User: The target is a HEPN domain-containing protein from Bacteroidia, and the binder is a nanobody. How does the starting design sit?

Target: MKQTTKDWLTAAEDDLLAAKKLAGEDRLTNVAAFHCQQCLEKCFKAVIEEQGKPSIKSHDLLRLQLNANIQLKEPETILLGIINEVYIDTRYPGDLGLLPHGKPTRSEIEAFILFCDTIFTHLMEQLTTE

Starting nanobody: QVQLQESGGGLVQPGGSLRLSCAASGFTIDDYLMGWFRQAPGKEREFVAASIPSMGLTNYADSVKGRFTISTDNAKNTVYLQMNSLNSGDTAVYYCAAWDLPGVIRGVINVYEYWGQGTQVTVSS

Predicted complex (target, then binder):
């Protein structure tokens, strides 16, 4: 595994840790959601980097997944899309119409963090055992 | 006996509206990731919309965003798809699907997955 790939994965893990630290703070659930998306984005960029492909400038998780040729089960891709939409909503505080509570709830963030941990672990195993 | 039963399809003029229903039995939609998919003749099945009923979270394919609305009635254990401003590109068989949400989140190998039989939507002038 290339050093630049390892650097992306370390950055992804830092975002996951940040989201975990923020999960108990009702006021900061938007910031936790941001870090969940950043974790997944950096995981996918790590895979693109290991493939020797040019980096792409995107925050769209579904576009990054496709570019990395990452195979996810259909419900995982759907959940990825939901996280992507929550991220967009949390960057623009005046546009809260897509979130039923104005911010993600703590239980929603806990679910996103667990999913991020699942994806991070899966990709780490793929990149280190093959 | 898990079942998903779609209804509400039919023939509609361009610019028209339809509301699809997906009644679930044998499980509670609260514990599931619910989705709508469609397949036009000669094309691959494509994602339309998804909901996590327990969280009130949704997502839509770009091609339907702003025109379609997914919703749920937990008391009736039913998921809906309100389709507005229909055009010929929306002609397809529409399928309801369900996945066990905790299993998806944890990445379990055998996530419970259910599909309905489909309902035909035809948009023609």
């Amino acid at each position: 595994m290339k050093q630049t790939t390892k650097d992306w994965l370390t950055a992804a893990e830092d975002d996951l840790l940040a989201a975990k630290k923020l999960a108990g703070e009702d006021r900061l659930t938007n910031v936790a959601a941001f870090h969940c998306q950043q974790c997944l984005e950096k995981c996918f960029k790590a895979v693109i980097e290991e493939q020797g492909k040019p980096s792409i400038k995107s925050h769209d998780l579904l576009r990054l997944q496709l570019n990395a040729n990452i195979q996810l089960k259909e419900p995982e891709t759907i959940l990825l899309g939901i996280i992507n939409e929550v991220y967009i909503d949390t960057r623009y505080p005046g546009d809260l119409g897509l979130l039923p509570h104005g911010k993600p709830t703590r239980s929603e963030i806990e679910a996103f963090i667990l999913f991020c941990d699942t994806i991070f672990t899966h990709l780490m195993e793929q990149l280190t055992t093959e | 006996q898990v079942q998903l039963q779609e209804s509400g399809g039919g023939l509609v003029q361009p610019g028209g509206s339809l509301r699809l229903s997906c009644a679930a039995s044998g499980f509670t939609i609260d514990d599931y990731l619910m989705g709508w998919f469609r397949q036009a003749p000669g094309k691959e099945r494509e994602f339309v919309a998804a909901s996590i009923p327990s969280m009130g979270l949704t997502n839509y394919a770009d091609s339907v965003k702003g025109r379609f609305t997914i919703s749920t009635d937990n008391a009736k254990n039913t998921v809906y798809l309100q389709m507005n401003s229909l055009n010929s590109g929306d002609t397809a068989v529409y399928y309801c699907a369900a996945w066990d949400l905790p299993g998806v989140i944890r990445g379990v190998i055998n996530v419970y997955e259910y599909w309905g039989q489909g309902t035909q939507v035809t948009v023609s002038s």

Model: Mostly against target helices. Numbering each chain sequentially, rather than by an antibody scheme, binder L33, F37, F47 and W99 gather around target I78, while I52, L57 and N59 meet target I82. CDR3 reaches target L114 and F115, and its backbone hydrogen-bonds to target K73 and T118. Binder R45 and K65 form salt bridges with target E74 and E85, respectively.

Every structure and outcome here is a model prediction, untested by experiment.

User: Each design edits the parent, meaning the best binder so far. Is T58L/V104E/I109V likely to strengthen binding?

Model: No, it probably weakens it greatly. The model cannot place this design reliably. In the parent, CDR3's V104 lies against target P75 and E76, so a glutamate there may be repelled by E76. The other edits, near target I82 and K73, could also contribute.

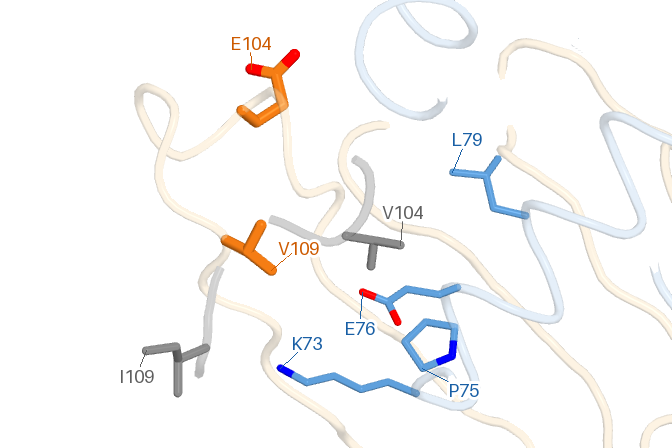
V104E and I109V laid onto the parent's pose near target K73, P75 and E76, with old side chains gray, new ones orange and target residues blue. The close-ups each come from a single predicted structure, whose polar contacts are dashed; the description keeps to bonds found in a majority of the models.

User: What's the predicted binding outcome of I105L, in CDR3?

Model: An improvement, making this the parent. Leucine keeps the contact with target L114 and the backbone hydrogen bond to T118, but trades F115 for A111. Binder V104 gains target L79, while binder L57 loses target V86. Moving the branch point away from the backbone may seat the loop better.

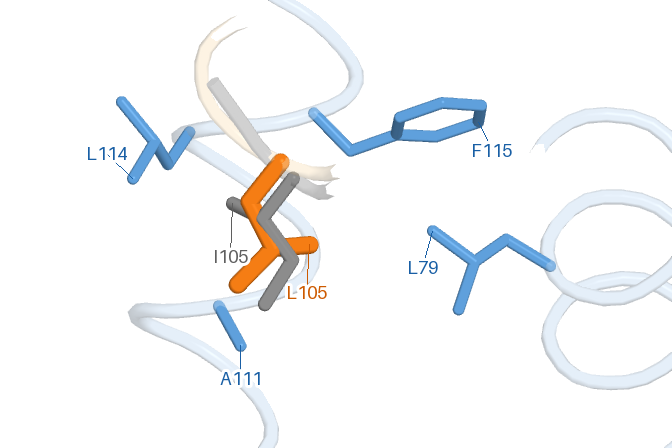
I105L beside target L79, A111, L114 and F115.

User: Is D30S/M55F/R106T expected to bind more tightly or loosely than the parent?

Model: Neither, so the parent stays. In CDR2, F55 extends methionine's contact with target E108 to S107 and A111. Binder T106 touches target L114 as arginine does, and position 30 makes no lasting contact. More contact alone doesn't guarantee a gain.

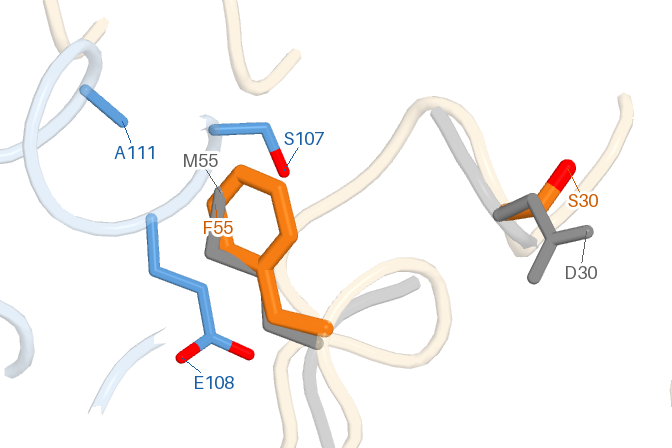
M55F and D30S, with target S107, E108 and A111.

User: Is I52T/L101F/L105W a predicted gain in affinity?

Model: No, a large predicted loss, with no dependable pose. Threonine puts a smaller, polar group where binder I52 meets target I82, and tryptophan may crowd target A111 and L114. Binder L101 only grazes target L79. The edits' effects can't be separated.

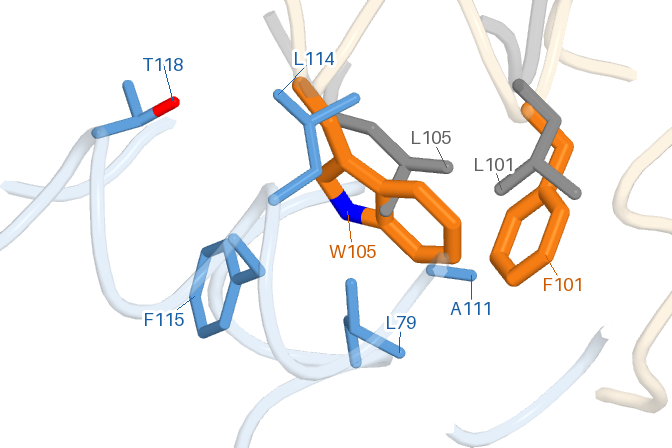
L105W and L101F, with target L79, A111, L114, F115 and T118.

User: Categorise I52F/V104L/G107Q: likely affinity-enhancing, reducing or neutral?

Model: Strongly affinity-reducing in the model, which finds no convincing placement. All three edits add bulk: binder position 52 against target I82, 104 against P75, E76 and L79, and 107 near T118. Crowding is plausible.

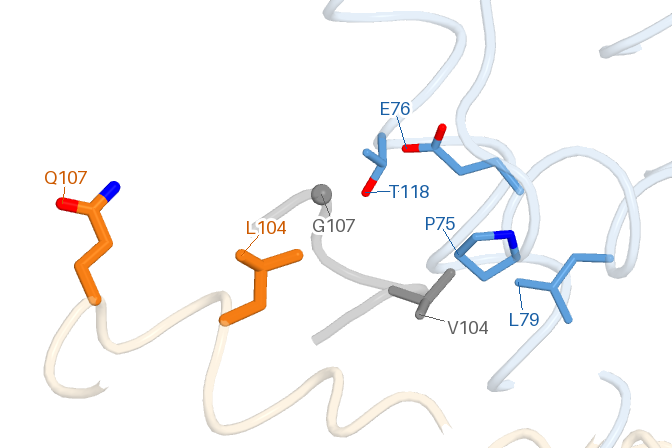
V104L and G107Q laid onto the parent's pose, with target P75, E76, L79 and T118.

User: Rate I52F/N59D/G107H as positive, negative or null for predicted affinity.

Model: Most likely strongly negative. Binder F52 leaves target I82 for L79, E108 and F112. Binder D59 still touches target G81 and I82, but brings negative charge close to E85, a probable penalty. Binder H107 gains a hydrogen bond to target E76, while W99 loses target E74.

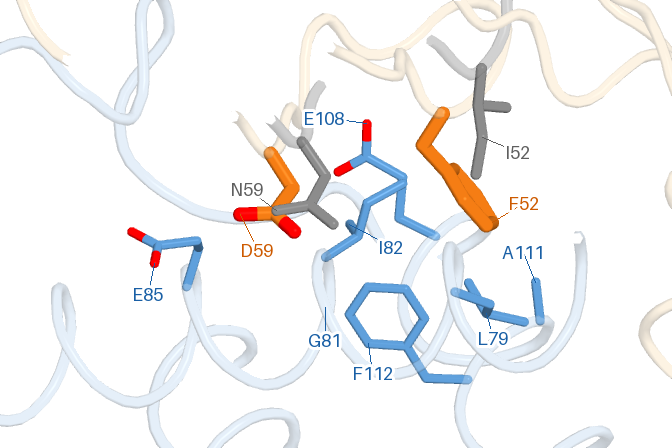
N59D and I52F among target L79, G81, I82, E85, E108 and F112.

User: Is S54K/M55F/I109L likely to strengthen binding?

Model: Yes, likely, and it becomes the parent. Binder F55 again spreads across target S107, E108 and A111. Binder L109 makes a backbone hydrogen bond to target K73, which I109 no longer holds steadily in the previous parent. K54, like the serine it replaces, has no stable contact. M55F also appears in a neutral design, so it can't simply take the credit.

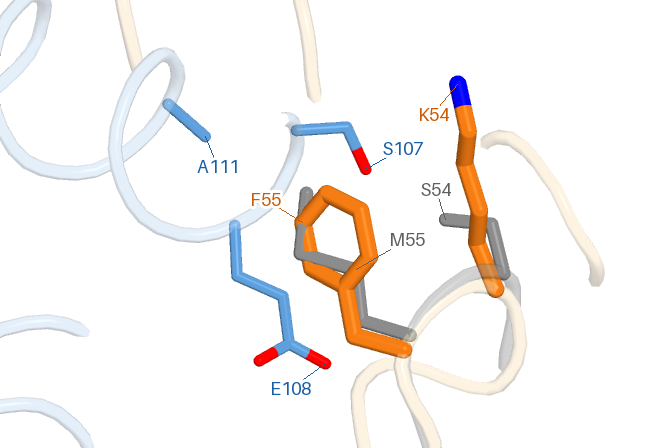
M55F and S54K, with target S107, E108 and A111.

User: What binding outcome is expected for L33S/F55H/V104A?

Model: A large reduction, and the pose becomes uncertain. Serine and alanine shrink the binder's nonpolar cover over target P75 and L79, and serine also offers less to I78. Histidine makes the ring facing target A111 more polar. Lost hydrophobic burial is a reasonable guess.

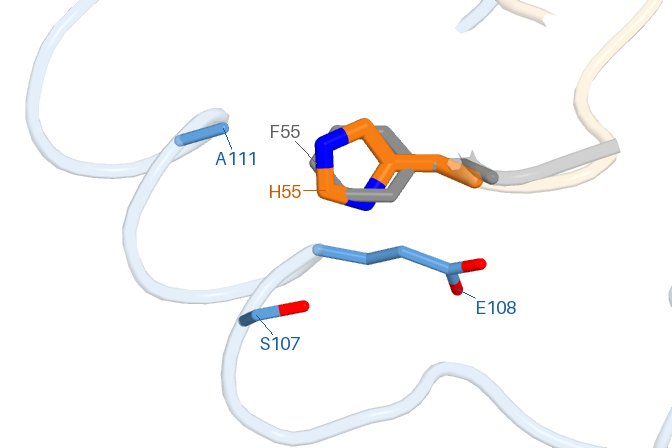
F55H laid onto the parent's pose beside target S107, E108 and A111.

User: Is D30N, in CDR1, a tighter or looser binder in the model?

Model: Neither; predicted affinity roughly matches the parent, which stays. Neither aspartate nor asparagine engages the target consistently, so this charge seems unimportant.

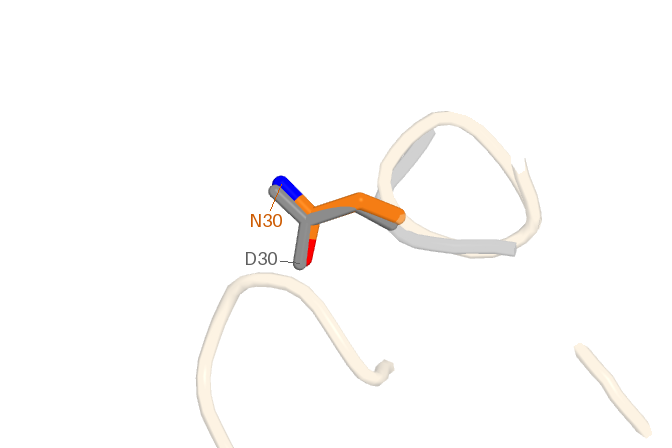
D30N, with no target residue near enough to draw.

User: Is P102D/L105I/L109P expected to raise affinity?

Model: No, predicted affinity is about unchanged, and the edits are dropped. Binder I105 regains target F115 while keeping A111 and L114, but binder V104 loses target L79. Proline at 109 retains the backbone bond to target K73, and position 102 stays out of steady contact. The contacts don't explain why undoing I105L costs nothing overall here.

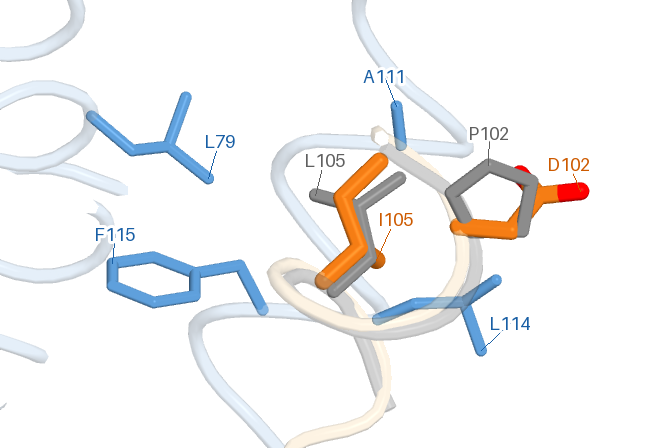
L105I and P102D, with target L79, A111, L114 and F115.

User: Which predicted category fits L105Y: enhancing, reducing or neutral?

Model: Affinity-reducing, by a wide margin. Tyrosine keeps target A111, L114 and the backbone bond to T118, and adds L79, while binder R106 loses target L114. As the only edit, it accounts for the drop. A large ring with a hydroxyl probably suits this nonpolar spot less well than leucine or isoleucine.

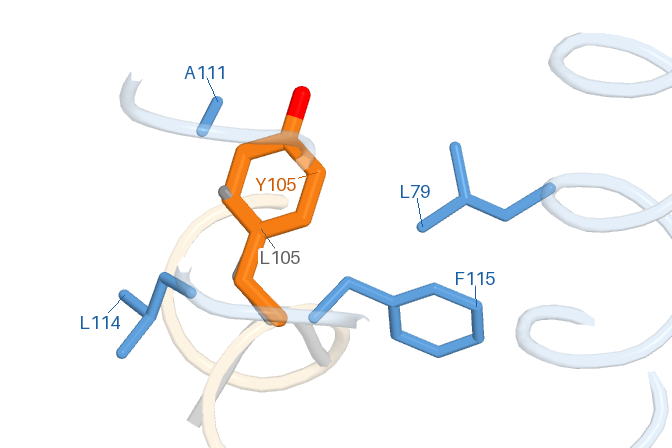
L105Y among target L79, A111, L114 and F115.

User: How does T58D/V104I/L105T rate for predicted affinity?

Model: Negative, most likely. Binder I104 swaps target L79 for F115, and the smaller, polar T105 swaps target L114 for F115. Binder W99 loses target E74, while position 58 still only brushes I82. Poorer hydrophobic packing by CDR3 may be responsible.

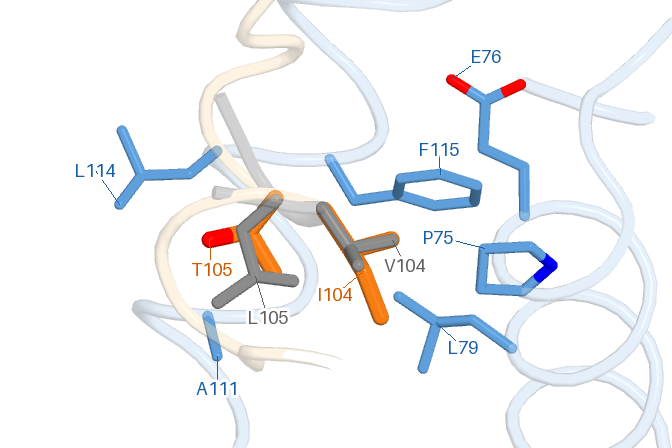
L105T and V104I, with target P75, E76, L79, L114 and F115.

User: Should L57M/V104T/G107D strengthen binding?

Model: No, it probably weakens it sharply, leaving no trustworthy pose. The parent's L57 nestles against target I82, V86, E108 and F112, where flexible methionine may fit less well. Threonine adds polarity near target L79, and aspartate replaces a glycine that may help CDR3 turn. Any could matter.

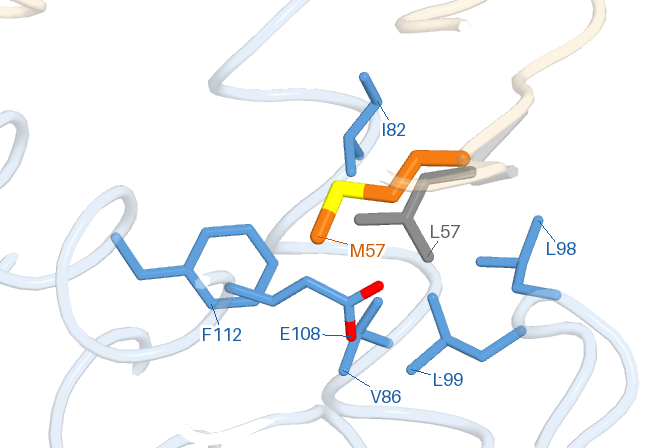
L57M beside target I82, V86, E108 and F112.

User: What's the modelled binding outcome of D30S/V108L/L109G?

Model: No meaningful shift, so the parent stands. Binder position 108 only skims target K73 as either valine or leucine, and position 30 remains unengaged. G109 loses the backbone bond to K73, suggesting that this bond is dispensable here.

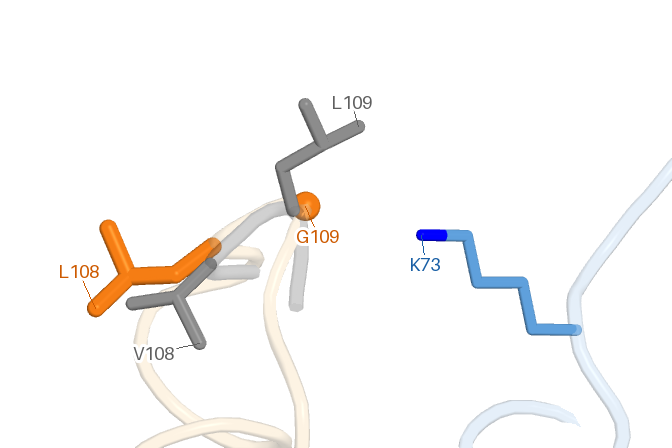
V108L and L109G near target K73.

User: Is L33R/W99R/L105V predicted to be tighter or looser?

Model: Much looser, with no reliable placement. Binder L33 and W99 both cover target P75 and I78, and burying two arginines there would probably be costly, even with target E74 nearby. Valine also shortens the side chain facing target A111 and L114.

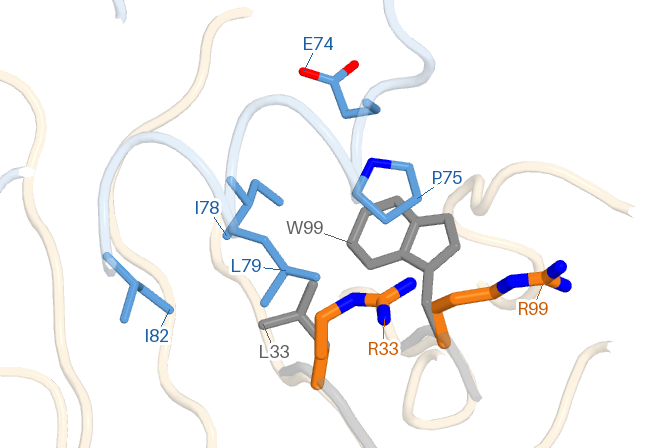
L33R and W99R laid onto the parent's pose, with target E74, P75, I78 and L79.

User: Does the model make L33S/G107H/V108Q a gain in affinity?

Model: No, predicted affinity falls steeply and the pose is unresolved. Serine removes leucine's nonpolar surface from target P75, I78 and L79. Binder positions 107 and 108 make only glancing contact in the parent. L33S and G107H each appear in another losing design, but neither is isolated.

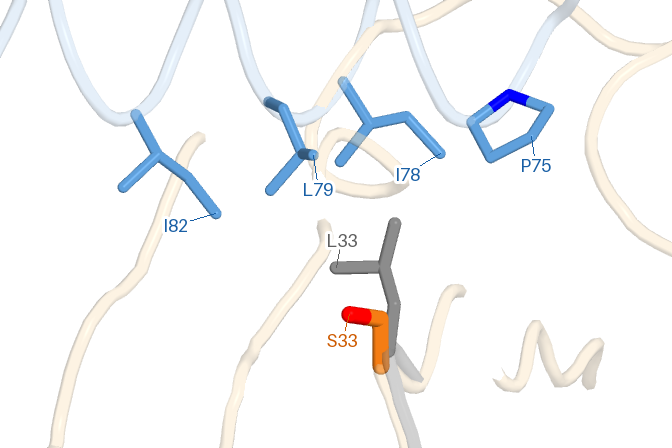
L33S laid onto the parent's pose near target P75, I78, L79 and I82.

User: Categorise G103E/R106T/V108F by its expected effect on affinity.

Model: Affinity-enhancing in the model, so this becomes the parent. Where V108 hardly reaches target K73, F108 rests on target T118, I119 and H122. Binder L109 gains target L72 and a backbone hydrogen bond to E76, and binder A50 gains target I78. T106 keeps target L114, and position 103 has no steady contact either way. The ring's new footing is the likeliest explanation, though V108F is never tried alone.

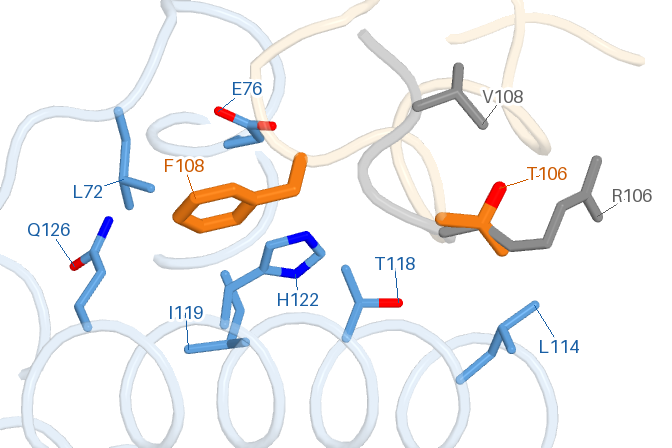
V108F and R106T, with the old binder laid onto the new pose, near target L114, T118, I119 and H122.

User: Rate D30N/Y32F/P102E for predicted affinity.

Model: Null, most likely, and the parent is kept. None of these CDR1 and CDR3 positions holds a contact with the target before or after, which fits the lack of effect.

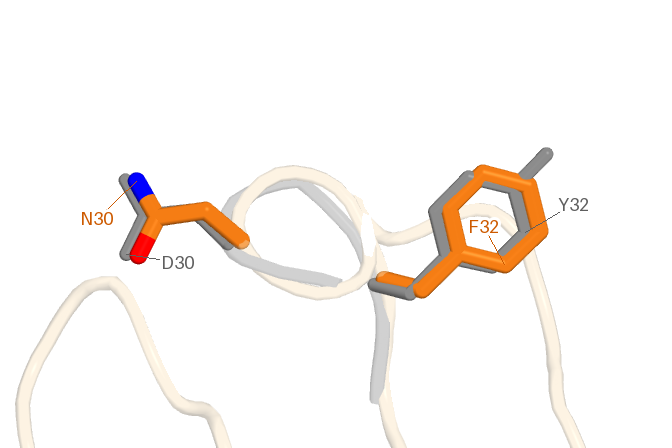
D30N and Y32F, with no target residue close enough to show.

User: Which design is best overall?

Model: The one carrying S54K/M55F/G103E/I105L/R106T/V108F/I109L. It is predicted to bind far better than the start, with a confidently modelled interface.

Final nanobody: QVQLQESGGGLVQPGGSLRLSCAASGFTIDDYLMGWFRQAPGKEREFVAASIPKFGLTNYADSVKGRFTISTDNAKNTVYLQMNSLNSGDTAVYYCAAWDLPEVLTGFLNVYEYWGQGTQVTVSS

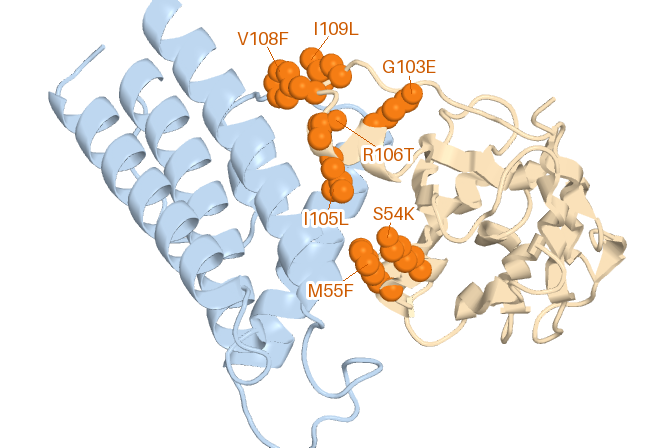
The final complex, with the target pale blue, the binder pale orange and side chains that differ from the start as orange spheres.

User: What does this target want from a binder?

Model: The predictions favor well-fitted hydrophobic side chains along its helices. Binder L33, F37, F47, A50 and W99 cover target I78 and its surroundings, while I52 and L57 cover target I82. Neutral N59 lies alongside, and positive K65 pairs with target E85.

In CDR3, they favor valine at 104 against target P75 and L79, and a medium aliphatic residue, preferably leucine, at 105 against A111 and L114. Phenylalanine appears to suit binder position 108, over target T118, I119 and H122, and position 55, over S107, E108 and A111. Backbone hydrogen bonds to target K73, E76 and T118 complete the interface. Binder positions 30, 32, 102 and 109 look tolerant.

They disfavor large aromatics at binder position 105, with tyrosine the clearest evidence. The other warnings come from combined edits and are less certain: avoid polar or charged replacements for binder L33 and W99, acids beside target E76 or E85, and changes to binder I52, V104 or G107, which appear only in designs predicted to bind worse.